Student: The target is a DUF2188 domain-containing protein from Alphaproteobacteria, possibly just one domain of it: MPRFEIIYSDEPTSRALSSDSVVARNRIDAADKAMAGLKYAQLQNGAKCYRVIDGHGMVVTRGPKDAARVDT

The starting nanobody is: QVQLQESGGGLVQAGGSLRLSCAASAALSDFETVGWYRQAPGKERAAAAAAVGDGYTFAADSVKGRFTISRDNAKNTVYLQMNSLKPEDTAVYYCAAQDRRDYDKIYWGQGTQVTVSS

Here is the predicted structure of the unmutated complex.
């Protein structure tokens, strides 16, 4: 299964407060793992957001509230 | 559209250093990721190093500790400092930039040859 890097931050595009490396089937599975890890990161450093980076260094998803999907 | 121009490639002895430059036609803040990708003869193109967002850097295990990515926002330029070069680093190096608003849109440079002799 491919490896993904996860950046945790306090704003969607701000600098990383912490990061993690996970093995996941695809970007959707990686995003689920990022959501789970975000709870821990929030407790450790106040992170509110994640970005998932594939093995090519490209961001393949972000959350939990993607700027394009936030309406409230 | 966005244009990326690589420079700084060439021939270097093993153990040597080389600095690649990637000049973008748009502000670096327009991109989520700007990075360097390399393709050796007979191999798939693979990531070498990338700068993601504001301050996160990605590097392939084969180059960690030897390659450093940096940026000059005033010049819209990303650099790859390549130290302790090995013959296996020989490849065409491409600059790529990921659009910040559309992650599926990737801009590619034309490539610069790096050759490391023993």

Where do they meet?

Tutor: Along target strands bearing I7, R51, I53, G57, M58, V59 and R62, plus nearby loops. The nanobody uses all three CDRs, and its framework Y37 and A47 meet target H56. Numbering is sequential along each chain, not an antibody scheme. All structures and outcomes here are computed, not measured, and real binding may differ.

Student: How would Y56->F, in CDR2, change the interaction?

Tutor: It likely wouldn't change it, so the start remains the incumbent. Both rings lie against target I7 and I53, and phenylalanine also reaches E5 and S19. The hydroxyl seems dispensable.

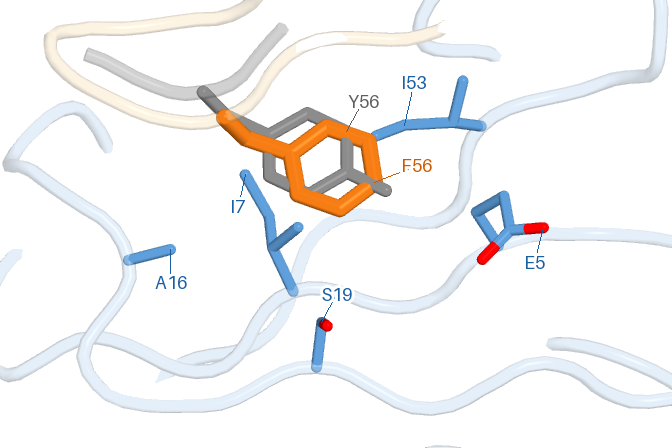
Y56->F near target I7 and I53, with the old side chain gray, the new one orange and target residues blue. Each close-up shows one of several predicted models, with close polar atoms joined by dashes; the text goes by what most predictions agree on, which may be fewer bonds.

Student: Does Y56->R/Y103->S improve, impair or maintain binding?

Tutor: It likely impairs it severely, and the model cannot place the binder reliably. The edits remove the rings facing target I7 and I53 and, from CDR3, target V59 and R62. Either loss could be responsible.

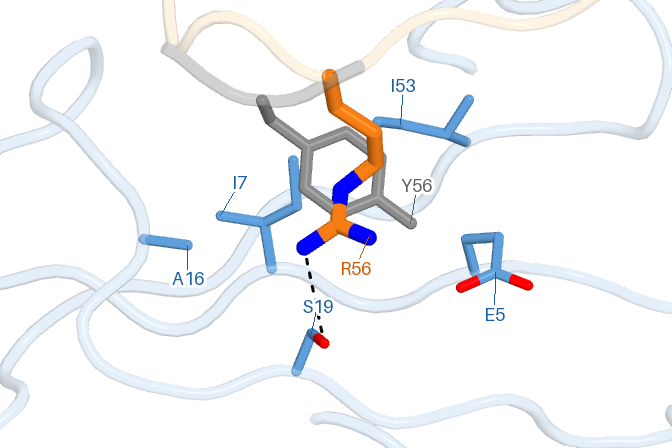
Y56->R beside target E5, I7 and I53.

Student: Is the effect of F58->M on affinity positive, negative or null?

Tutor: Positive, as predicted, giving a new incumbent. This CDR2 side chain keeps target G57 but trades target G55 and H56 for E5 and I53. Flexible methionine may reach the strands more easily than a rigid ring.

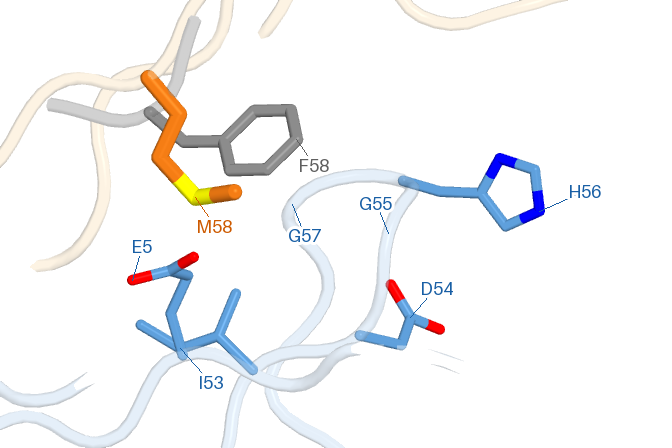
F58->M among target E5, I53, G55, H56 and G57.

Student: What would Y103->D do to the interaction?

Tutor: It is expected to weaken it, so the incumbent stays. Tyrosine rests on target V59 and R62 and hydrogen-bonds to R62. Aspartate forms a salt bridge to R62, as does binder E32, but these apparently cannot replace the ring's packing.

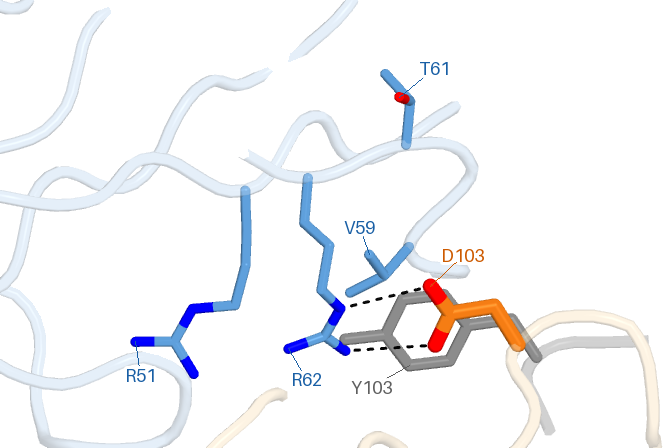
Y103->D near target V59 and R62.

Student: What is your estimate for T33->I/Y103->P?

Tutor: Binding is likely much impaired, with no trustworthy arrangement of the complex. In CDR1, T33 touches target M58 and hydrogen-bonds to the target's G57 backbone. Isoleucine lacks its hydroxyl, while proline removes the ring at 103 and constrains CDR3. The effects can't be separated.

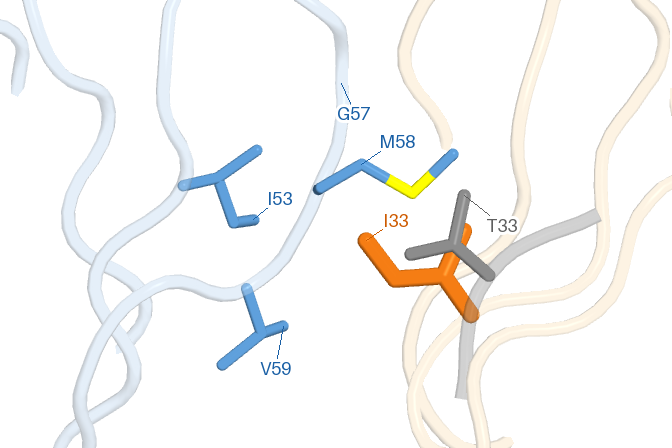
T33->I beside target G57 and M58.

Student: Which way does G55->N/Y56->F move affinity?

Tutor: Upward, in the prediction, and this becomes the incumbent. Binder G55 has no lasting contact, whereas asparagine meets target R15 and A16 and hydrogen-bonds to the A16 backbone. F56 retains the ring's packing without the hydrogen bond tyrosine makes to target E5 in this background, and binder M58 leaves target I53. Y56->F alone was neutral earlier, which suggests asparagine brings the gain.

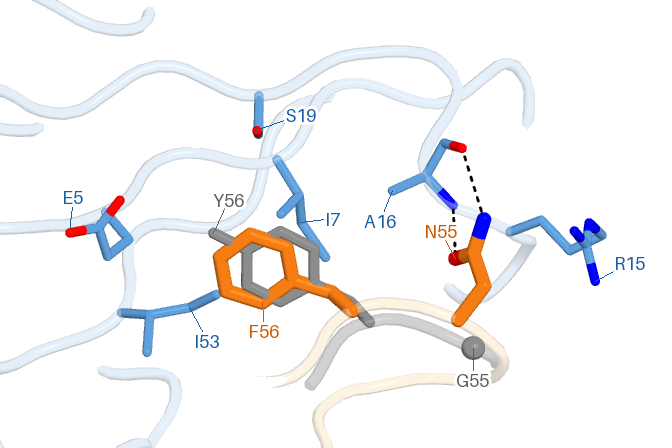
G55->N/Y56->F with target E5, I7, R15, A16 and I53.

Student: How would N55->D change things?

Tutor: It would weaken the modelled interaction. Aspartate keeps the backbone hydrogen bond but stops packing against target A16, and binder D54 loses target R15. No salt bridge to R15 appears, so the charge may bring a cost without a return.

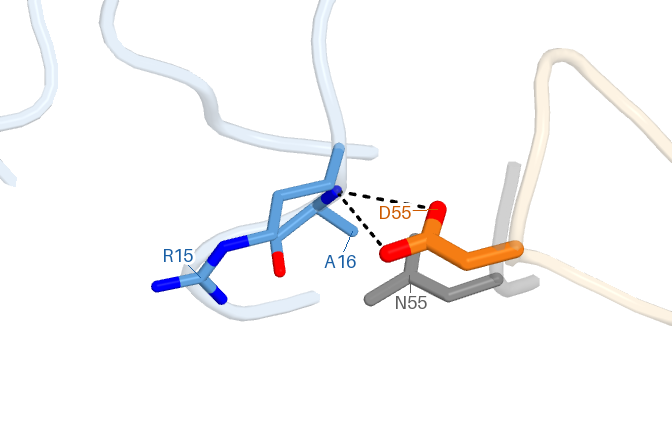
N55->D beside target R15 and A16.

Student: Does F56->V help, harm or maintain binding?

Tutor: It likely harms it badly. The ring spans target E5, I7, S19 and I53, while valine reaches only I7. Being hydrophobic is apparently insufficient without the size to cover this patch.

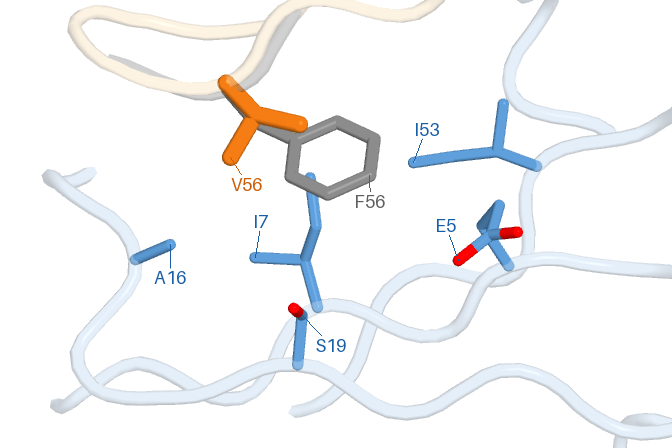
F56->V facing target E5, I7, S19 and I53.

Student: Is D54->Q positive, negative or null for affinity?

Tutor: The prediction is positive, so it joins the incumbent. Both versions of this CDR2 residue lie against target R15, so the contacts don't explain the gain.

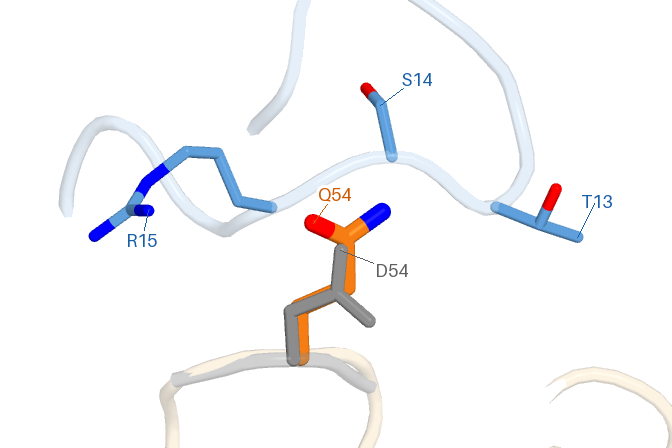
D54->Q beside target T13, S14 and R15.

Student: How would the interaction respond to N55->A?

Tutor: It is predicted to weaken sharply. Alanine still touches target R15 but loses A16 and its backbone hydrogen bond. Binder Q54, F56 and M58 also shed contacts, suggesting that asparagine steadies the whole CDR2 loop.

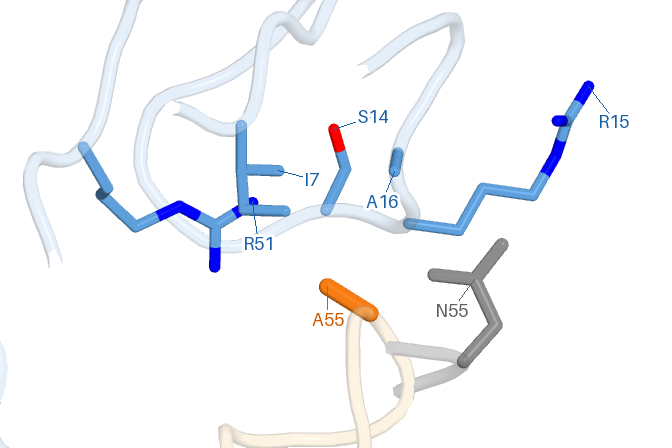
N55->A near target R15 and A16.

Student: What do you estimate for Q98->V/R101->H, in CDR3?

Tutor: A large loss of binding is likely. Valine keeps target M58 but gives up V59 and glutamine's hydrogen bond to its backbone. Histidine lets go of target T72, and binder T33 and Y37 slip off target M58. Either edit may contribute.

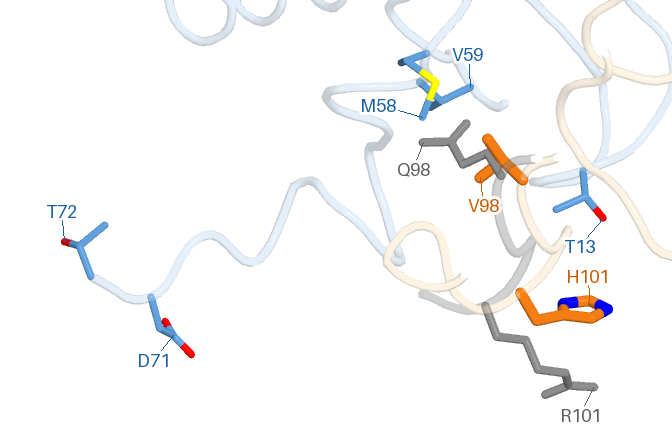
Q98->V/R101->H with target M58, V59 and T72.

Student: What is the effect of Q54->D/M58->I on affinity?

Tutor: Negative, by the prediction. Binder position 54 still touches target R15, but reverts to the less favored aspartate. Branched isoleucine keeps target G57 while losing target E5 and G55, so its shorter reach may add to the cost.

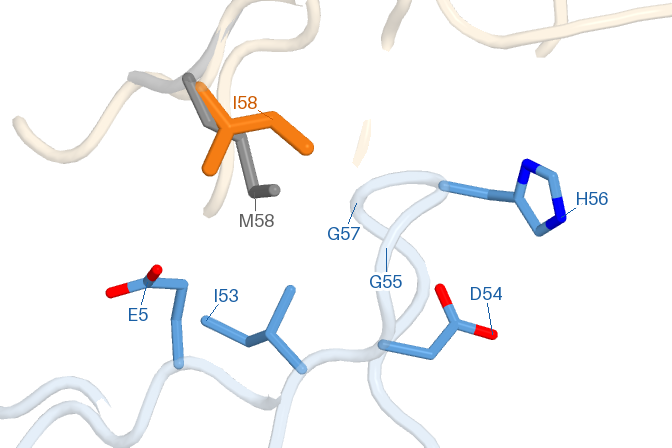
M58->I near target E5, G55 and G57.

Student: How would Q98->Y alter the interaction?

Tutor: We expect it to weaken greatly. Like valine, tyrosine touches target M58 but loses V59 and the backbone hydrogen bond. Binder T33, Y37 and I106 all lose target M58 too. Glutamine's amide seems to hold that strand where its neighbors can pack around it.

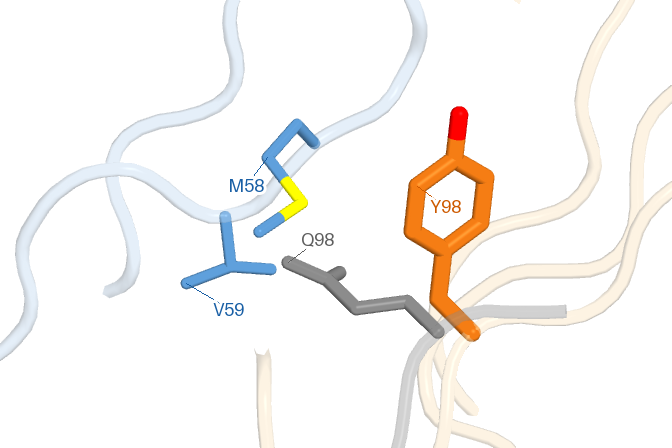
Q98->Y beside target M58 and V59.

Student: Would E32->Y/V52->H improve, impair or maintain binding?

Tutor: It likely impairs it heavily, despite new contacts. In CDR1, tyrosine adds target P12, T13 and R62 but forfeits the salt bridge to R51. In CDR2, histidine adds target I7 and a hydrogen bond to the G57 backbone. Meanwhile binder Y37, Q54 and F56 lose packing, so the extra bulk may shift the nanobody, though neither edit is isolated.

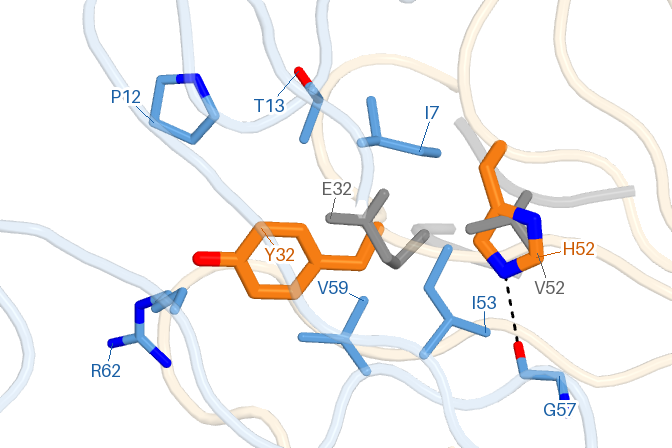
E32->Y/V52->H with target I7, T13, G57, V59 and R62.

Student: Which way does G53->F take affinity?

Tutor: Steeply down, in the model. This CDR2 glycine only grazes target R51, whereas the ring presses on R51 and T13. Binder T33 loses target M58 and its bond to the G57 backbone, and N55 stops packing on target A16. The ring may wedge these contacts apart.

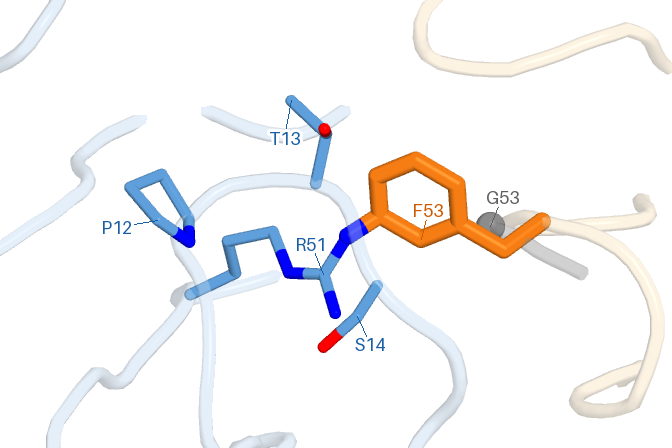
G53->F near target T13 and R51.

Student: What would E32->D/R101->K do to the interaction?

Tutor: It would weaken the predicted interaction. Aspartate keeps target V59 and the R51 salt bridge and adds T13, while lysine still meets target T72. The contacts offer no clear cause, but preserving charge is not enough here.

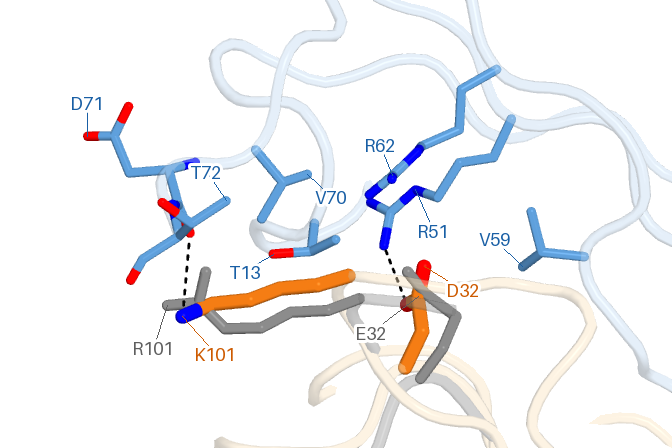
E32->D/R101->K with target T13, R51, V59 and T72.

Student: How do you expect binding to fare with T33->N?

Tutor: It is likely far poorer. Asparagine still hydrogen-bonds to the target's G57 backbone but no longer packs against target G57 or M58. Threonine's compact shape and methyl group probably matter alongside that bond.

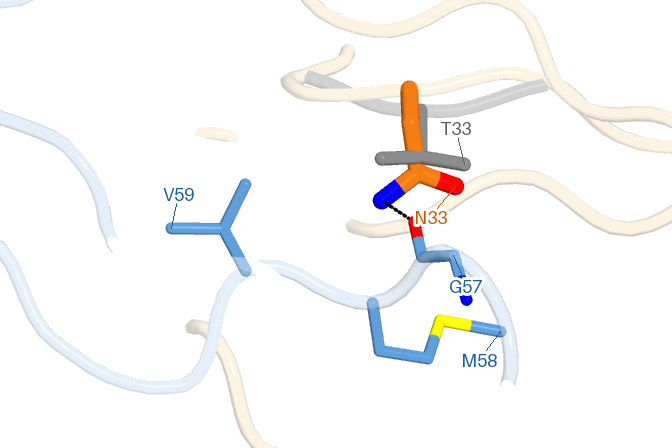
T33->N beside target G57 and M58.

Student: With Q54 now in the binder, is N55->D positive, negative or null?

Tutor: The predicted effect is negative again. The backbone hydrogen bond survives, but packing on target A16 goes, and Q54 loses target R15. The preference for asparagine thus holds with either neighbor.

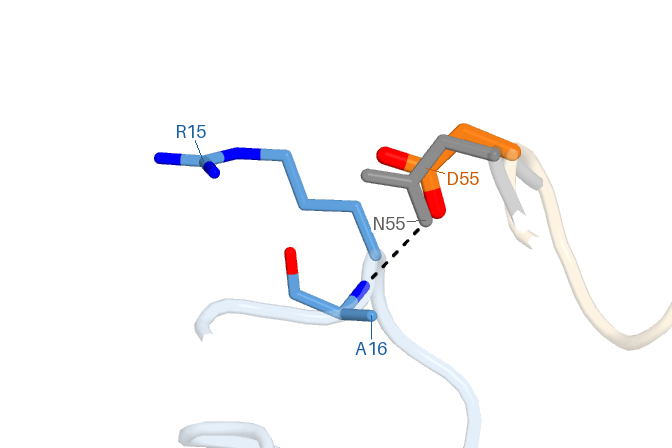
N55->D next to target R15 and A16.

Student: How would R101->L change the interaction?

Tutor: It is expected to weaken it. Arginine reaches target T72, while leucine merely brushes target R62. Length or charge may matter, although lysine's showing in the paired edit leaves open which.

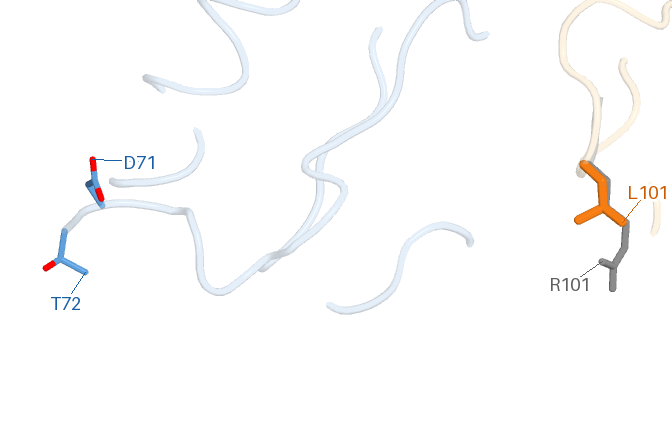
R101->L near target D71 and T72.

Student: Which design is best overall?

Tutor: The incumbent carrying D54->Q/G55->N/Y56->F/F58->M, all in CDR2. It is predicted to bind far better than the start, with a confidently modelled interface. Its sequence is: QVQLQESGGGLVQAGGSLRLSCAASAALSDFETVGWYRQAPGKERAAAAAAVGQNFTMAADSVKGRFTISRDNAKNTVYLQMNSLKPEDTAVYYCAAQDRRDYDKIYWGQGTQVTVSS

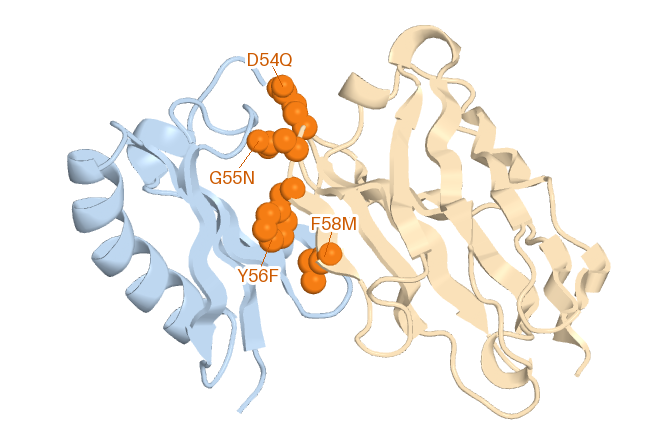
The final complex, with the target pale blue, the binder pale orange and side chains that differ from the start as orange spheres.

Student: So what does this target want from a binder?

Tutor: The predictions favor side chains that both pack against the target and hydrogen-bond to its backbone: binder T33 at target G57, Q98 at V59 and N55 at A16. Framework Y37 does likewise at target H56, though it is untested. They also favor a ring at binder 56 over target I7 and I53, and tyrosine at 103 against target V59 and R62. Binder 58 does best with flexible methionine, 54 with glutamine and 101 with arginine. E32, paired with target R51, is worth keeping, though it changes only alongside other edits.

Avoid shrinking the rings, crowding binder G53, or disturbing the packing around target M58. Avoid adding aspartate just because a target arginine is near, since it is disfavored at binder 54, 55 and 103. New contacts are a poor trade in these predictions when they displace the ones that seat the nanobody.